The starting design is a 92-residue minibinder that lays its first helix and first strand against a tectonin domain-containing protein from Streptomyces.

Target: MADWVKVAGALTAISAGSRTTVWGVNAASAIYRYTNYDANPWINIPGGLSDIGAGVDGTVWGVNGGNQVFRYTGDQDSANPWKSVNGSLKRIAVGSRTNVWGVDPGGSIYRYTNNDASGGNPWVKIPGTAIDIAAGADGTVWHINSGAEIYRYTGDQPS

Starting binder: MSRYDEIGIDFAARFDALVDELFAALRAVGGEIPPEAHPDVHNYYDIDDGELKLIFRYDPAALSPAQLRVVRRYQRRMRRLFAEVQRKLRAL

The two are predicted to dock like this:
């Protein structure tokens, strides 16, 4: 009944890239991927993260309690299925492999450049201050700040 | 919206529908599948290959012949979808 189905489990952060791509973390920083089968709804993925973002294409990024940044390698059977990425972020938002944004502990906003071929810094700082940020599959980005003000990104997007 | 984003949105809708159809077809065939042996179907972006990958895991011993036919049919359909999407991505 109602517009919602309760799924078993307990999480403190959750991100949905699509109906079938849902990831979350719990209070102990444990990482879970949704199985799309509610009788056994979560698979534990090794590692430790405090925030997580899952994009429309199955791209997954996360940050840990030390603000270290990670990207999922796809090898869920590995003891360490995460690749470290330079940077320091408290929040992460993922729309797709090319629409990845974060907020550092001081509130500064960063966009992933996807410039691996040139070997540069993977982040560009975008003006503004945020406490949270959201990124959509189509390149849409919104943030809110500590004053509860709301912003929508209108600048250029890397692709 | 980038060309990649358009491809990704279309992909997600089509893959979501195939997963729904697979699970519905398994229910329609009937028979018990232990929850821990239920097929696990998802995708991920492989950072090392730069490719969108299908993960389709199941235990053939836990499935009836009718259930196996369903699983194999949808695995083929999903592989075709992923091949199509990969061609579009390579054309960028």
């Amino acid at each position: 009944m109602a517009d919602w189905v309760k799924v078993a489990g307990a999480l403190t952060a959750i991100s949905a890239g699509s109906r079938t791509t849902v990831w979350g973390v719990n209070a102990a920083s444990a990482i879970y991927r949704y199985t799309n089968y509610d009788a056994n709804p979560w698979i534990n993925i090794p590692g430790g993260l405090s925030d997580i973002g899952a994009g429309v294409d199955g791209t997954v990024w996360g940050v840990n309690g030390g603000n270290q940044v990670f990207r999922y390698t796809g090898d869920q059977d590995s003891a360490n299925p995460w690749k470290s990425v330079n940077g320091s972020l408290k929040r992460i938002a993922v729309g797709s492999r090319t629409n990845v944004w974060g907020v550092d502990p001081g509130g500064s906003i960063y966009r992933y450049t996807n410039n691996d071929a040139s070997g540069g810094n993977p982040w560009v700082k975008i003006p503004g201050t945020a406490i949270d940020i959201a990124a959509g599959a189509d390149g849409t980005v919104w943030h809110i700040n500590s004053g509860a003000e709301i912003y929508r990104y209108t600048g250029d997007q890397p692709s | 919206m980038s060309r990649y984003d358009e491809i990704g949105i279309d992909f997600a809708a089509r893959f979501d529908a195939l997963v729904d159809e697979l699970f519905a077809a398994l229910r329609a065939v009937g028979g018990e599948i232990p929850p821990e042996a239920h097929p696990d179907v998802h995708n991920y972006y492989d950072i090392d290959d730069g490719e969108l990958k299908l993960i389709f895991r199941y235990d053939p011993a836990a499935l009836s012949p009718a259930q196996l036919r369903v699983v194999r049919r949808y695995q083929r359909r999903m592989r075709r979808l992923f091949a199509e999407v990969q061609r579009k991505l390579r054309a960028l």

Along the binder's first helix, Tyr4 meets target Asp57 and Arg97, Asp5 and Ile9 rest against target Ala137 and Asp138, and Asp16 and Asp20 engage the target loop around Arg19. On the binder's first strand, Asp40 and His42 hold target Arg33, while Tyr44 and Tyr45 lead toward a loop that touches target Arg71. All structures and binding outcomes here are computed predictions, not measurements.

Each variant is made from the best design so far and compared with it. Mutations always refer to the binder.

## Variant 1

Pro35Phe with Leu52Phe ranks far worse than the starting design. Originally, loop residue Pro35 touches target Ala39, and Leu52 in the second strand touches target Asp57. The variant cannot be placed reliably on the target, so its contacts are unknown. Crowding by either ring, or loss of proline's rigidity, could be responsible.

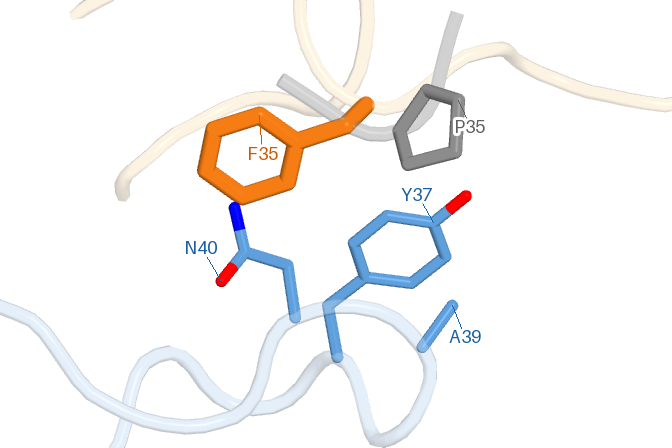
Pro35Phe, with the old side chain in gray, the new one in orange, and target Tyr37, Ala39 and Asn40 in blue. Only one of the repeated predictions is pictured each time, with dashes for its possible hydrogen bonds; the description keeps to bonds found in a majority of the models.

## Variant 2

Tyr4Phe and Asp5Asn leave predicted binding essentially unchanged and are not kept. Without its hydroxyl, residue 4 loses the hydrogen bond to target Asp57, though its ring stays against target Arg97. Asn5 gains hydrogen bonds to the target's Ser96, Thr98 and Ala137 backbone. The gains may offset the loss, or neither may matter much.

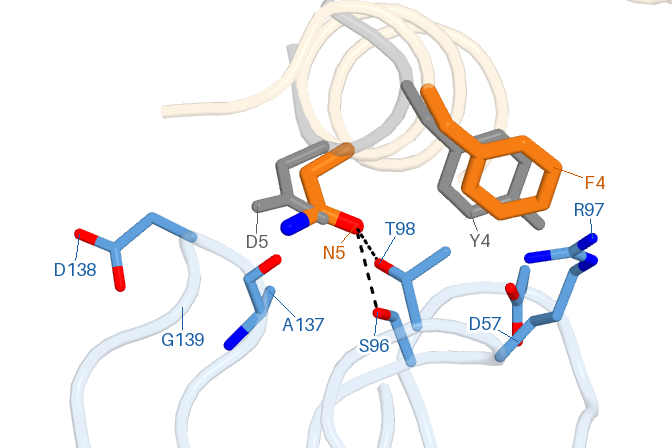
Tyr4Phe and Asp5Asn with target Asp57, Ser96, Arg97, Thr98 and Ala137.

## Variant 3

Val19Ala with Asp40Ser is predicted to diminish binding sharply. Val19 normally rests against target Thr20, and Asp40 forms a salt bridge with target Arg33. No dependable arrangement of the complex emerges once both are shortened. Losing the charge pair is a plausible cause, but the effects cannot be separated.

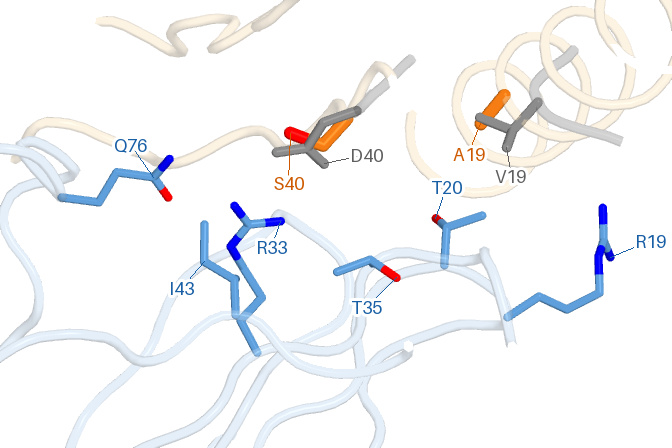
Val19Ala and Asp40Ser with target Thr20, Arg33 and Gln76.

## Variant 4

With Glu6Arg and Leu89Ile, predicted binding is greatly improved, and both are carried forward. Residue 6, in the first helix, has no consistent target contact before or after. Residue 89, in the second helix, goes from having none to just grazing target Arg97. These contacts do not explain the gain.

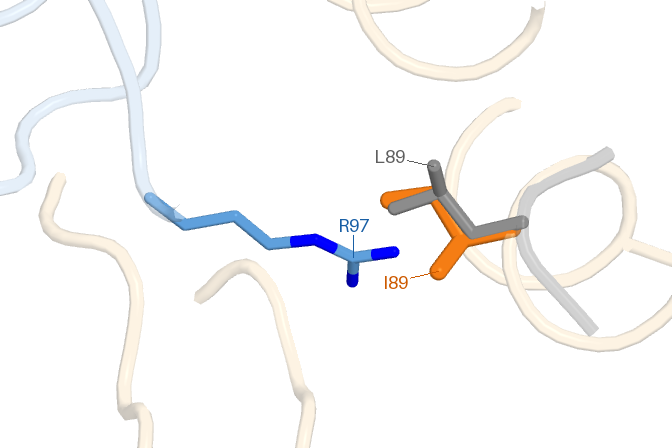
Leu89Ile with target Arg97.

## Variant 5

Phe15Thr plus Asp40Glu ranks far worse than the best design so far. Residue 15 only skims target Thr20 in either form. Glu40 keeps the salt bridge to target Arg33 and adds a hydrogen bond to target Gln76, while binder Ile9 slips off target Asp138. Such modest shifts hardly account for the drop; removing phenylalanine may instead disturb the binder's own core.

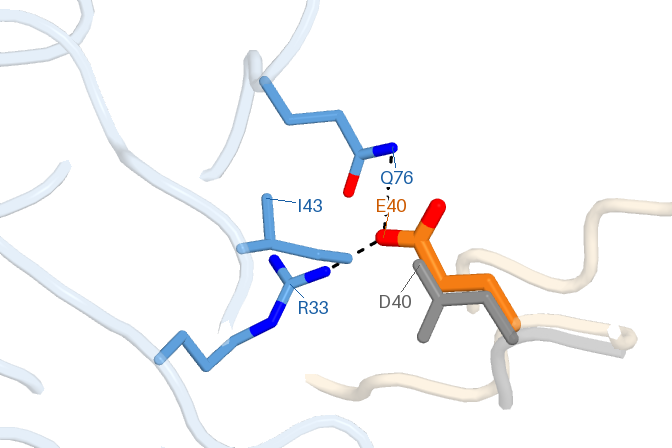
Asp40Glu with target Arg33, Ile43 and Gln76.

## Variant 6

Gly8Ala and Asp20Glu are predicted to boost binding, and both are kept. Gly8 lightly brushes target Val56, and Ala8 extends that touch to target Asp57. Glu20 preserves the salt bridge to target Arg19. Both new residues favor helices more than those they replace, so a steadier first helix is a reasonable inference.

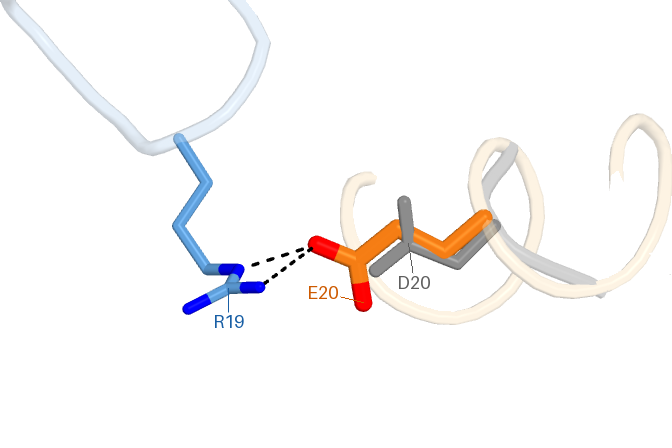
Asp20Glu with target Arg19.

## Variant 7

Ala8Met with Arg57Ile reduces predicted binding. Met8 presses more fully against target Asp57, while binder Leu52 loses its contact there. In the second strand, binder Arg57 gives up a salt bridge with target Asp77 for an isoleucine that scarcely reaches target Gln76. The lost charge pair may outweigh anything methionine adds.

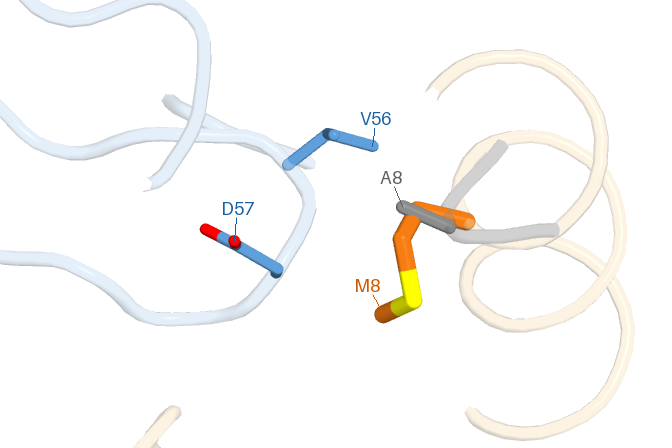
Ala8Met with target Val56 and Asp57.

## Variant 8

Ala12Gly and Ile33Thr are predicted to be harmless, but bring no advantage and are left behind. Residue 12 loses a faint contact with target Ser18 and stays near target Val56. Loop residue 33 turns a glancing contact with target Tyr37 into a hydrogen bond through its own backbone. Glycine's cost to the helix might cancel that gain.

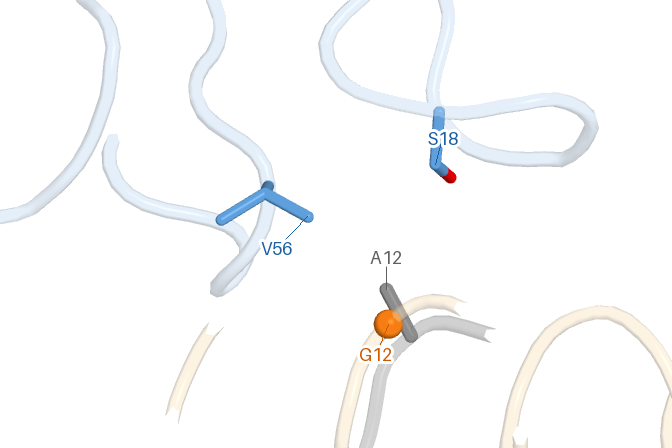
Ala12Gly with target Ser18 and Val56.

## Variant 9

The pair Tyr4Trp and Asp16Asn ranks worse. Tryptophan, like tyrosine, donates a hydrogen bond to target Asp57 and lies against target Arg97. Asn16 keeps the bond to target Thr20 but loses those to the target's Ser18 and Arg19 backbone. This suggests that the loop prefers a carboxylate, a stronger hydrogen bond acceptor than an amide.

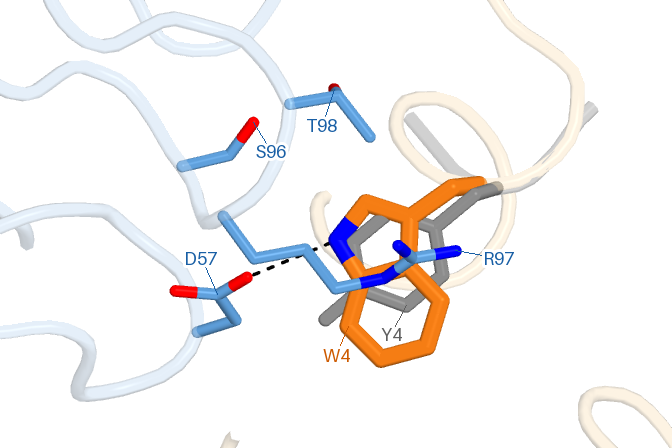
Tyr4Trp with target Asp57, Arg97 and Thr98.

## Variant 10

Glu20Asp with Pro35Glu is predicted to be harmful. The salt bridge from residue 20 to target Arg19 survives. Glu35 trades proline's contact with target Ala39 for a hydrogen bond to target Asn40, and binder Phe23 leaves target Asn36. A looser loop or a less stable helix could underlie the decline.

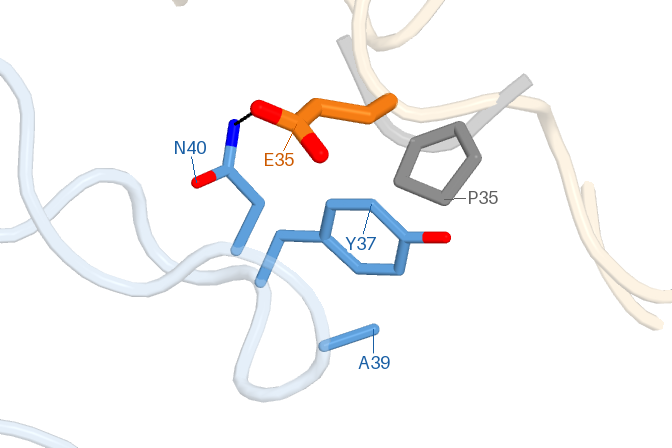
Pro35Glu with target Tyr37, Ala39 and Asn40.

## Variant 11

After Phe23Ser and His42Gln, predicted binding is reduced. Small Ser23 retains little of the ring's contact with target Asn36. Gln42 loses histidine's hydrogen bond to target Arg33, bonding instead to the target's Thr21 and the backbone of its Thr20 and Tyr34. New polar contacts apparently fail to repay what is lost.

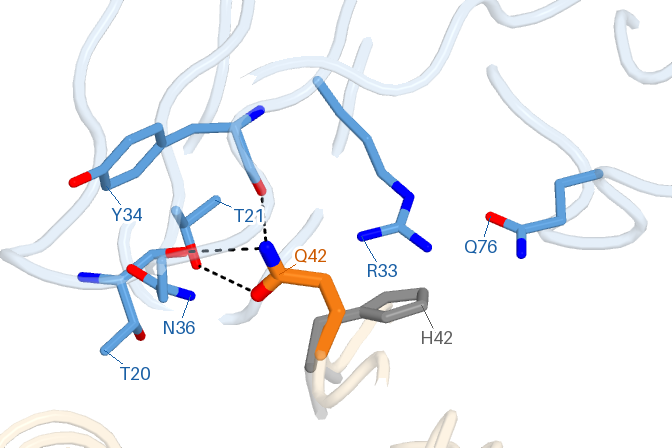
His42Gln with target Thr20, Thr21, Arg33 and Tyr34.

## Variant 12

Tyr4Phe combined with Ala12Val ranks much worse. Phe4 cannot hydrogen-bond to target Asp57, and Val12 sits more firmly against target Val56 than alanine does. Binder Asp5 and Ile9 lose contact with target Asp138, and binder Tyr45 loses its hydrogen bond to target Arg97. Since Tyr4Phe is tolerated in variant 2, the branched valine may be displacing the helix, although Asp5Asn could have masked a cost there.

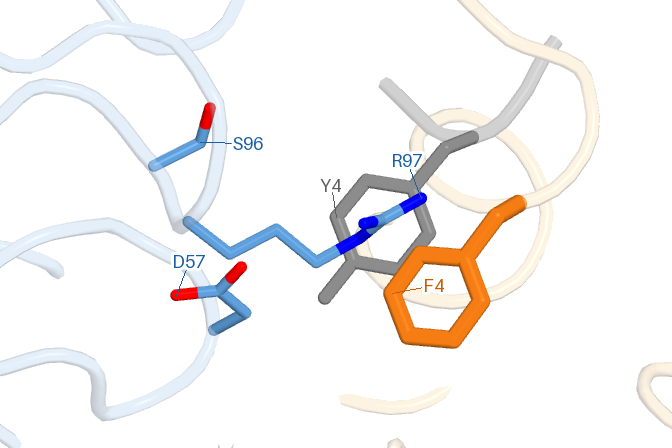
Tyr4Phe with target Asp57, Ser96 and Arg97.

## Variant 13

Tyr45His and Ile47Tyr improve predicted binding and join the best design so far. Where Ile47 touches only target Arg71, Tyr47 spreads across target Thr59, Trp61, Arg71, Arg97 and Tyr112, hydrogen-bonding to Trp61 and the Arg97 backbone. His45 lets go of target Asp57 but still holds target Thr59 and Arg97.

Nearby, the backbone of binder Gly50 gains a hydrogen bond to target Arg97, while binder Asp48 loses salt bridges to target Arg71 and Lys83. A ring with a polar tip seems well suited to this partly aromatic, partly polar patch, though the improvement belongs to the pair.

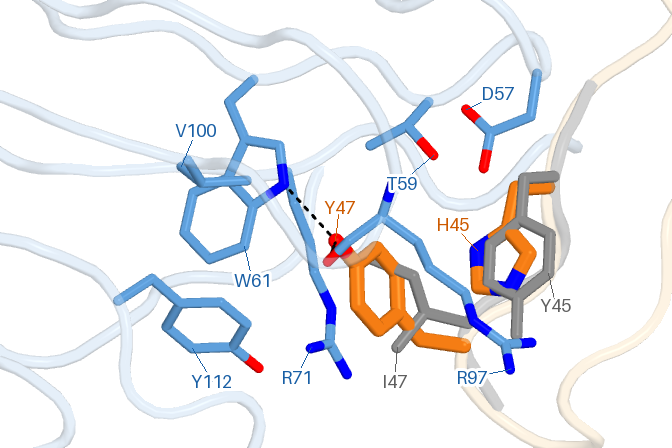
Tyr45His and Ile47Tyr with target Thr59, Trp61, Arg71, Arg97 and Tyr112.

## Variant 14

Glu20Phe with Phe23Ile ranks about level and is not adopted. Phe20 replaces the salt bridge to target Arg19 with close contact against that arginine and target Thr20. Ile23 maintains contact with target Asn36 and also reaches target Tyr37. In this combination, packing appears able to stand in for the charge pair.

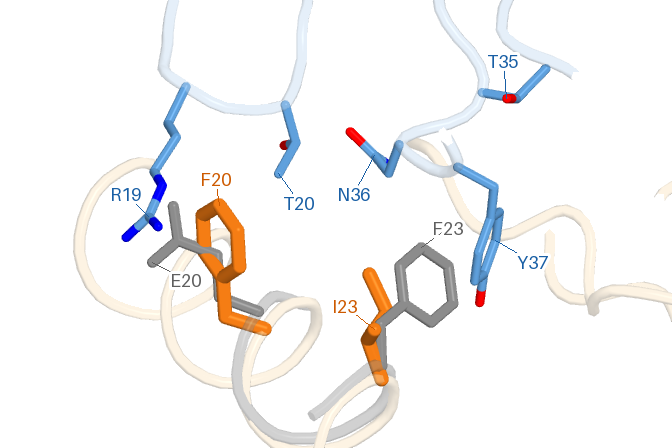
Glu20Phe and Phe23Ile with target Arg19, Thr20, Asn36 and Tyr37.

## Variant 15

Ile9Tyr and Tyr44Thr are predicted to diminish binding. Tyr9 keeps target Ala137 but loses target Asp138. Tyr44 spans target Tyr72, Thr73 and Gly74, whereas threonine reaches only the glycine. Binder Ala12, His45 and Tyr47 also shed contacts, suggesting a poorer fit along both helix and strand.

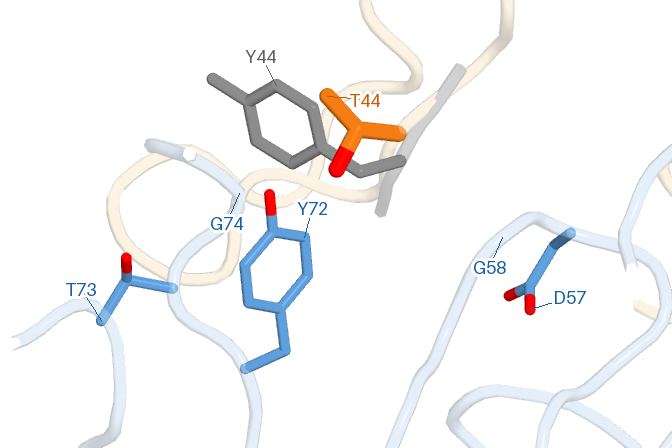
Tyr44Thr with target Tyr72, Thr73 and Gly74.

## Variant 16

Tyr4Trp and His38Trp make no appreciable difference to predicted binding, so neither is kept. Trp4 preserves the hydrogen bond to target Asp57 and the contact with target Arg97. Trp38 lies against target Tyr37, as histidine does. This tolerance points toward Asp16Asn as the likelier liability in variant 9.

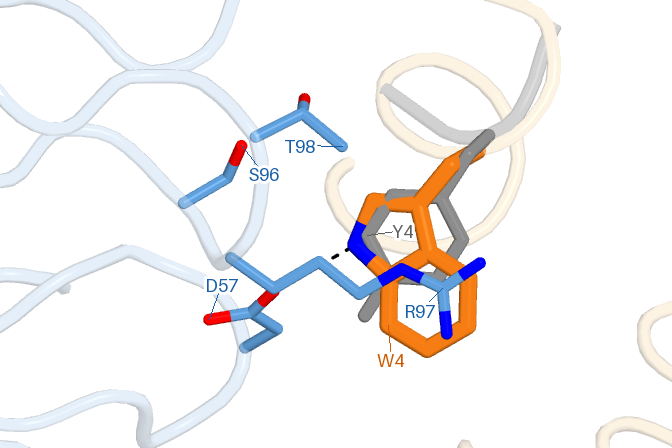
Tyr4Trp with target Asp57, Ser96, Arg97 and Thr98.

## Variant 17

Ala8Ser together with Asp16Leu ranks worse. Ser8 makes the same faint contacts as alanine. Leu16 still lies against target Arg19 and Thr20, but its hydrocarbon side chain cannot make aspartate's hydrogen bonds. Binder Asp5, Ile9 and Ala12 lose contacts too, consistent with Asp16 anchoring the helix.

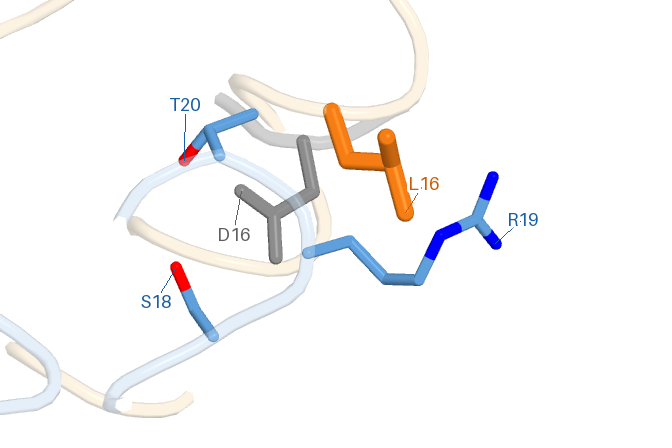
Asp16Leu with target Ser18, Arg19 and Thr20.

## Variant 18

Tyr4Arg with Ile9Leu is predicted to be very harmful. Arg4 loses the hydrogen bond to target Asp57 and brings a positive charge close to target Arg97. Leu9 shifts from target Ala137 and Asp138 to target Val56, and hydrogen bonds from binder Asp5 and Gly50 are lost. Charge repulsion probably contributes, although the altered packing may too.

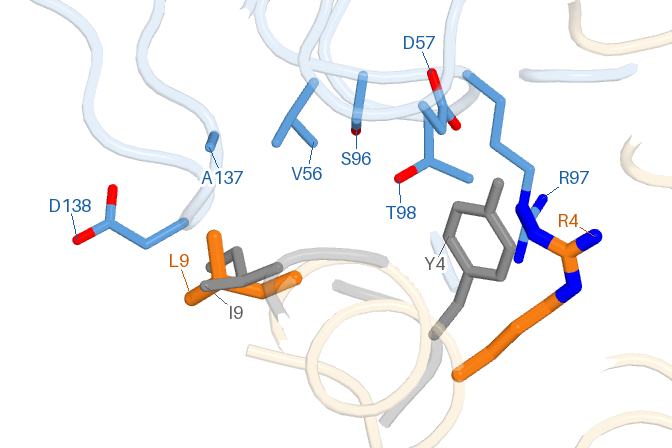
Tyr4Arg and Ile9Leu with target Val56, Asp57, Arg97, Ala137 and Asp138.

## The final design

Variant 13 is the best overall. It carries Glu6Arg, Gly8Ala, Asp20Glu, Tyr45His, Ile47Tyr and Leu89Ile, ranks far better than the start, and has a confidently predicted interface.

Final binder: MSRYDRIAIDFAARFDALVEELFAALRAVGGEIPPEAHPDVHNYHDYDDGELKLIFRYDPAALSPAQLRVVRRYQRRMRRLFAEVQRKIRAL

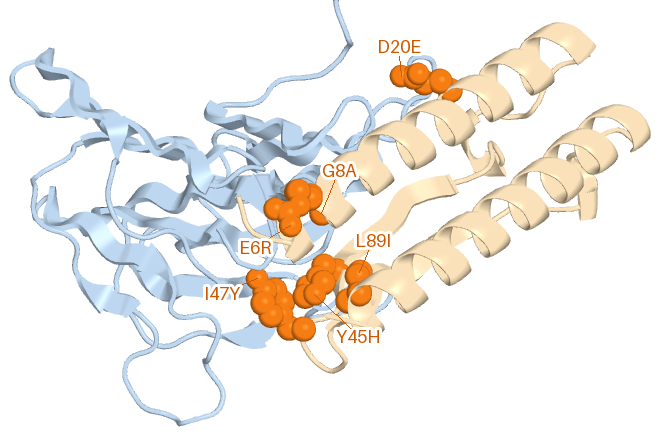
The final complex, with the target in pale blue, the binder in pale orange, and side chains that differ from the start as orange spheres.

## What the predictions favor

Because the mutations come in pairs, preferences at single positions are inferences. On the binder's first helix, the predictions favor an aromatic residue at 4 beside target Asp57 and Arg97, isoleucine at 9 against target Ala137 and Asp138, and aspartate at 16 to hydrogen-bond with target Ser18 through Thr20. Small alanines suit positions 8 and 12. Position 23 appears to need hydrophobic bulk, while 20 accepts glutamate or, alongside Ile23, phenylalanine.

On the first strand and adjoining loops, they favor proline at 35, aspartate at 40 and histidine at 42 facing target Arg33, and a broad ring at 44 over target Tyr72 through Gly74. Binder His45 and Tyr47 together suit the patch around target Trp61 and Arg97. Elsewhere, binder Arg57 complements target Asp77, and binder Arg6 with Ile89 is strongly favored for reasons the contacts do not reveal.

The changes to avoid are those that accompany weaker predicted binding: a positive charge at binder position 4, a branched side chain at 12, loss of the carboxylate at 16 or 40, replacement of Pro35 or Arg57, and small polar residues in place of the rings at 15, 23 and 44.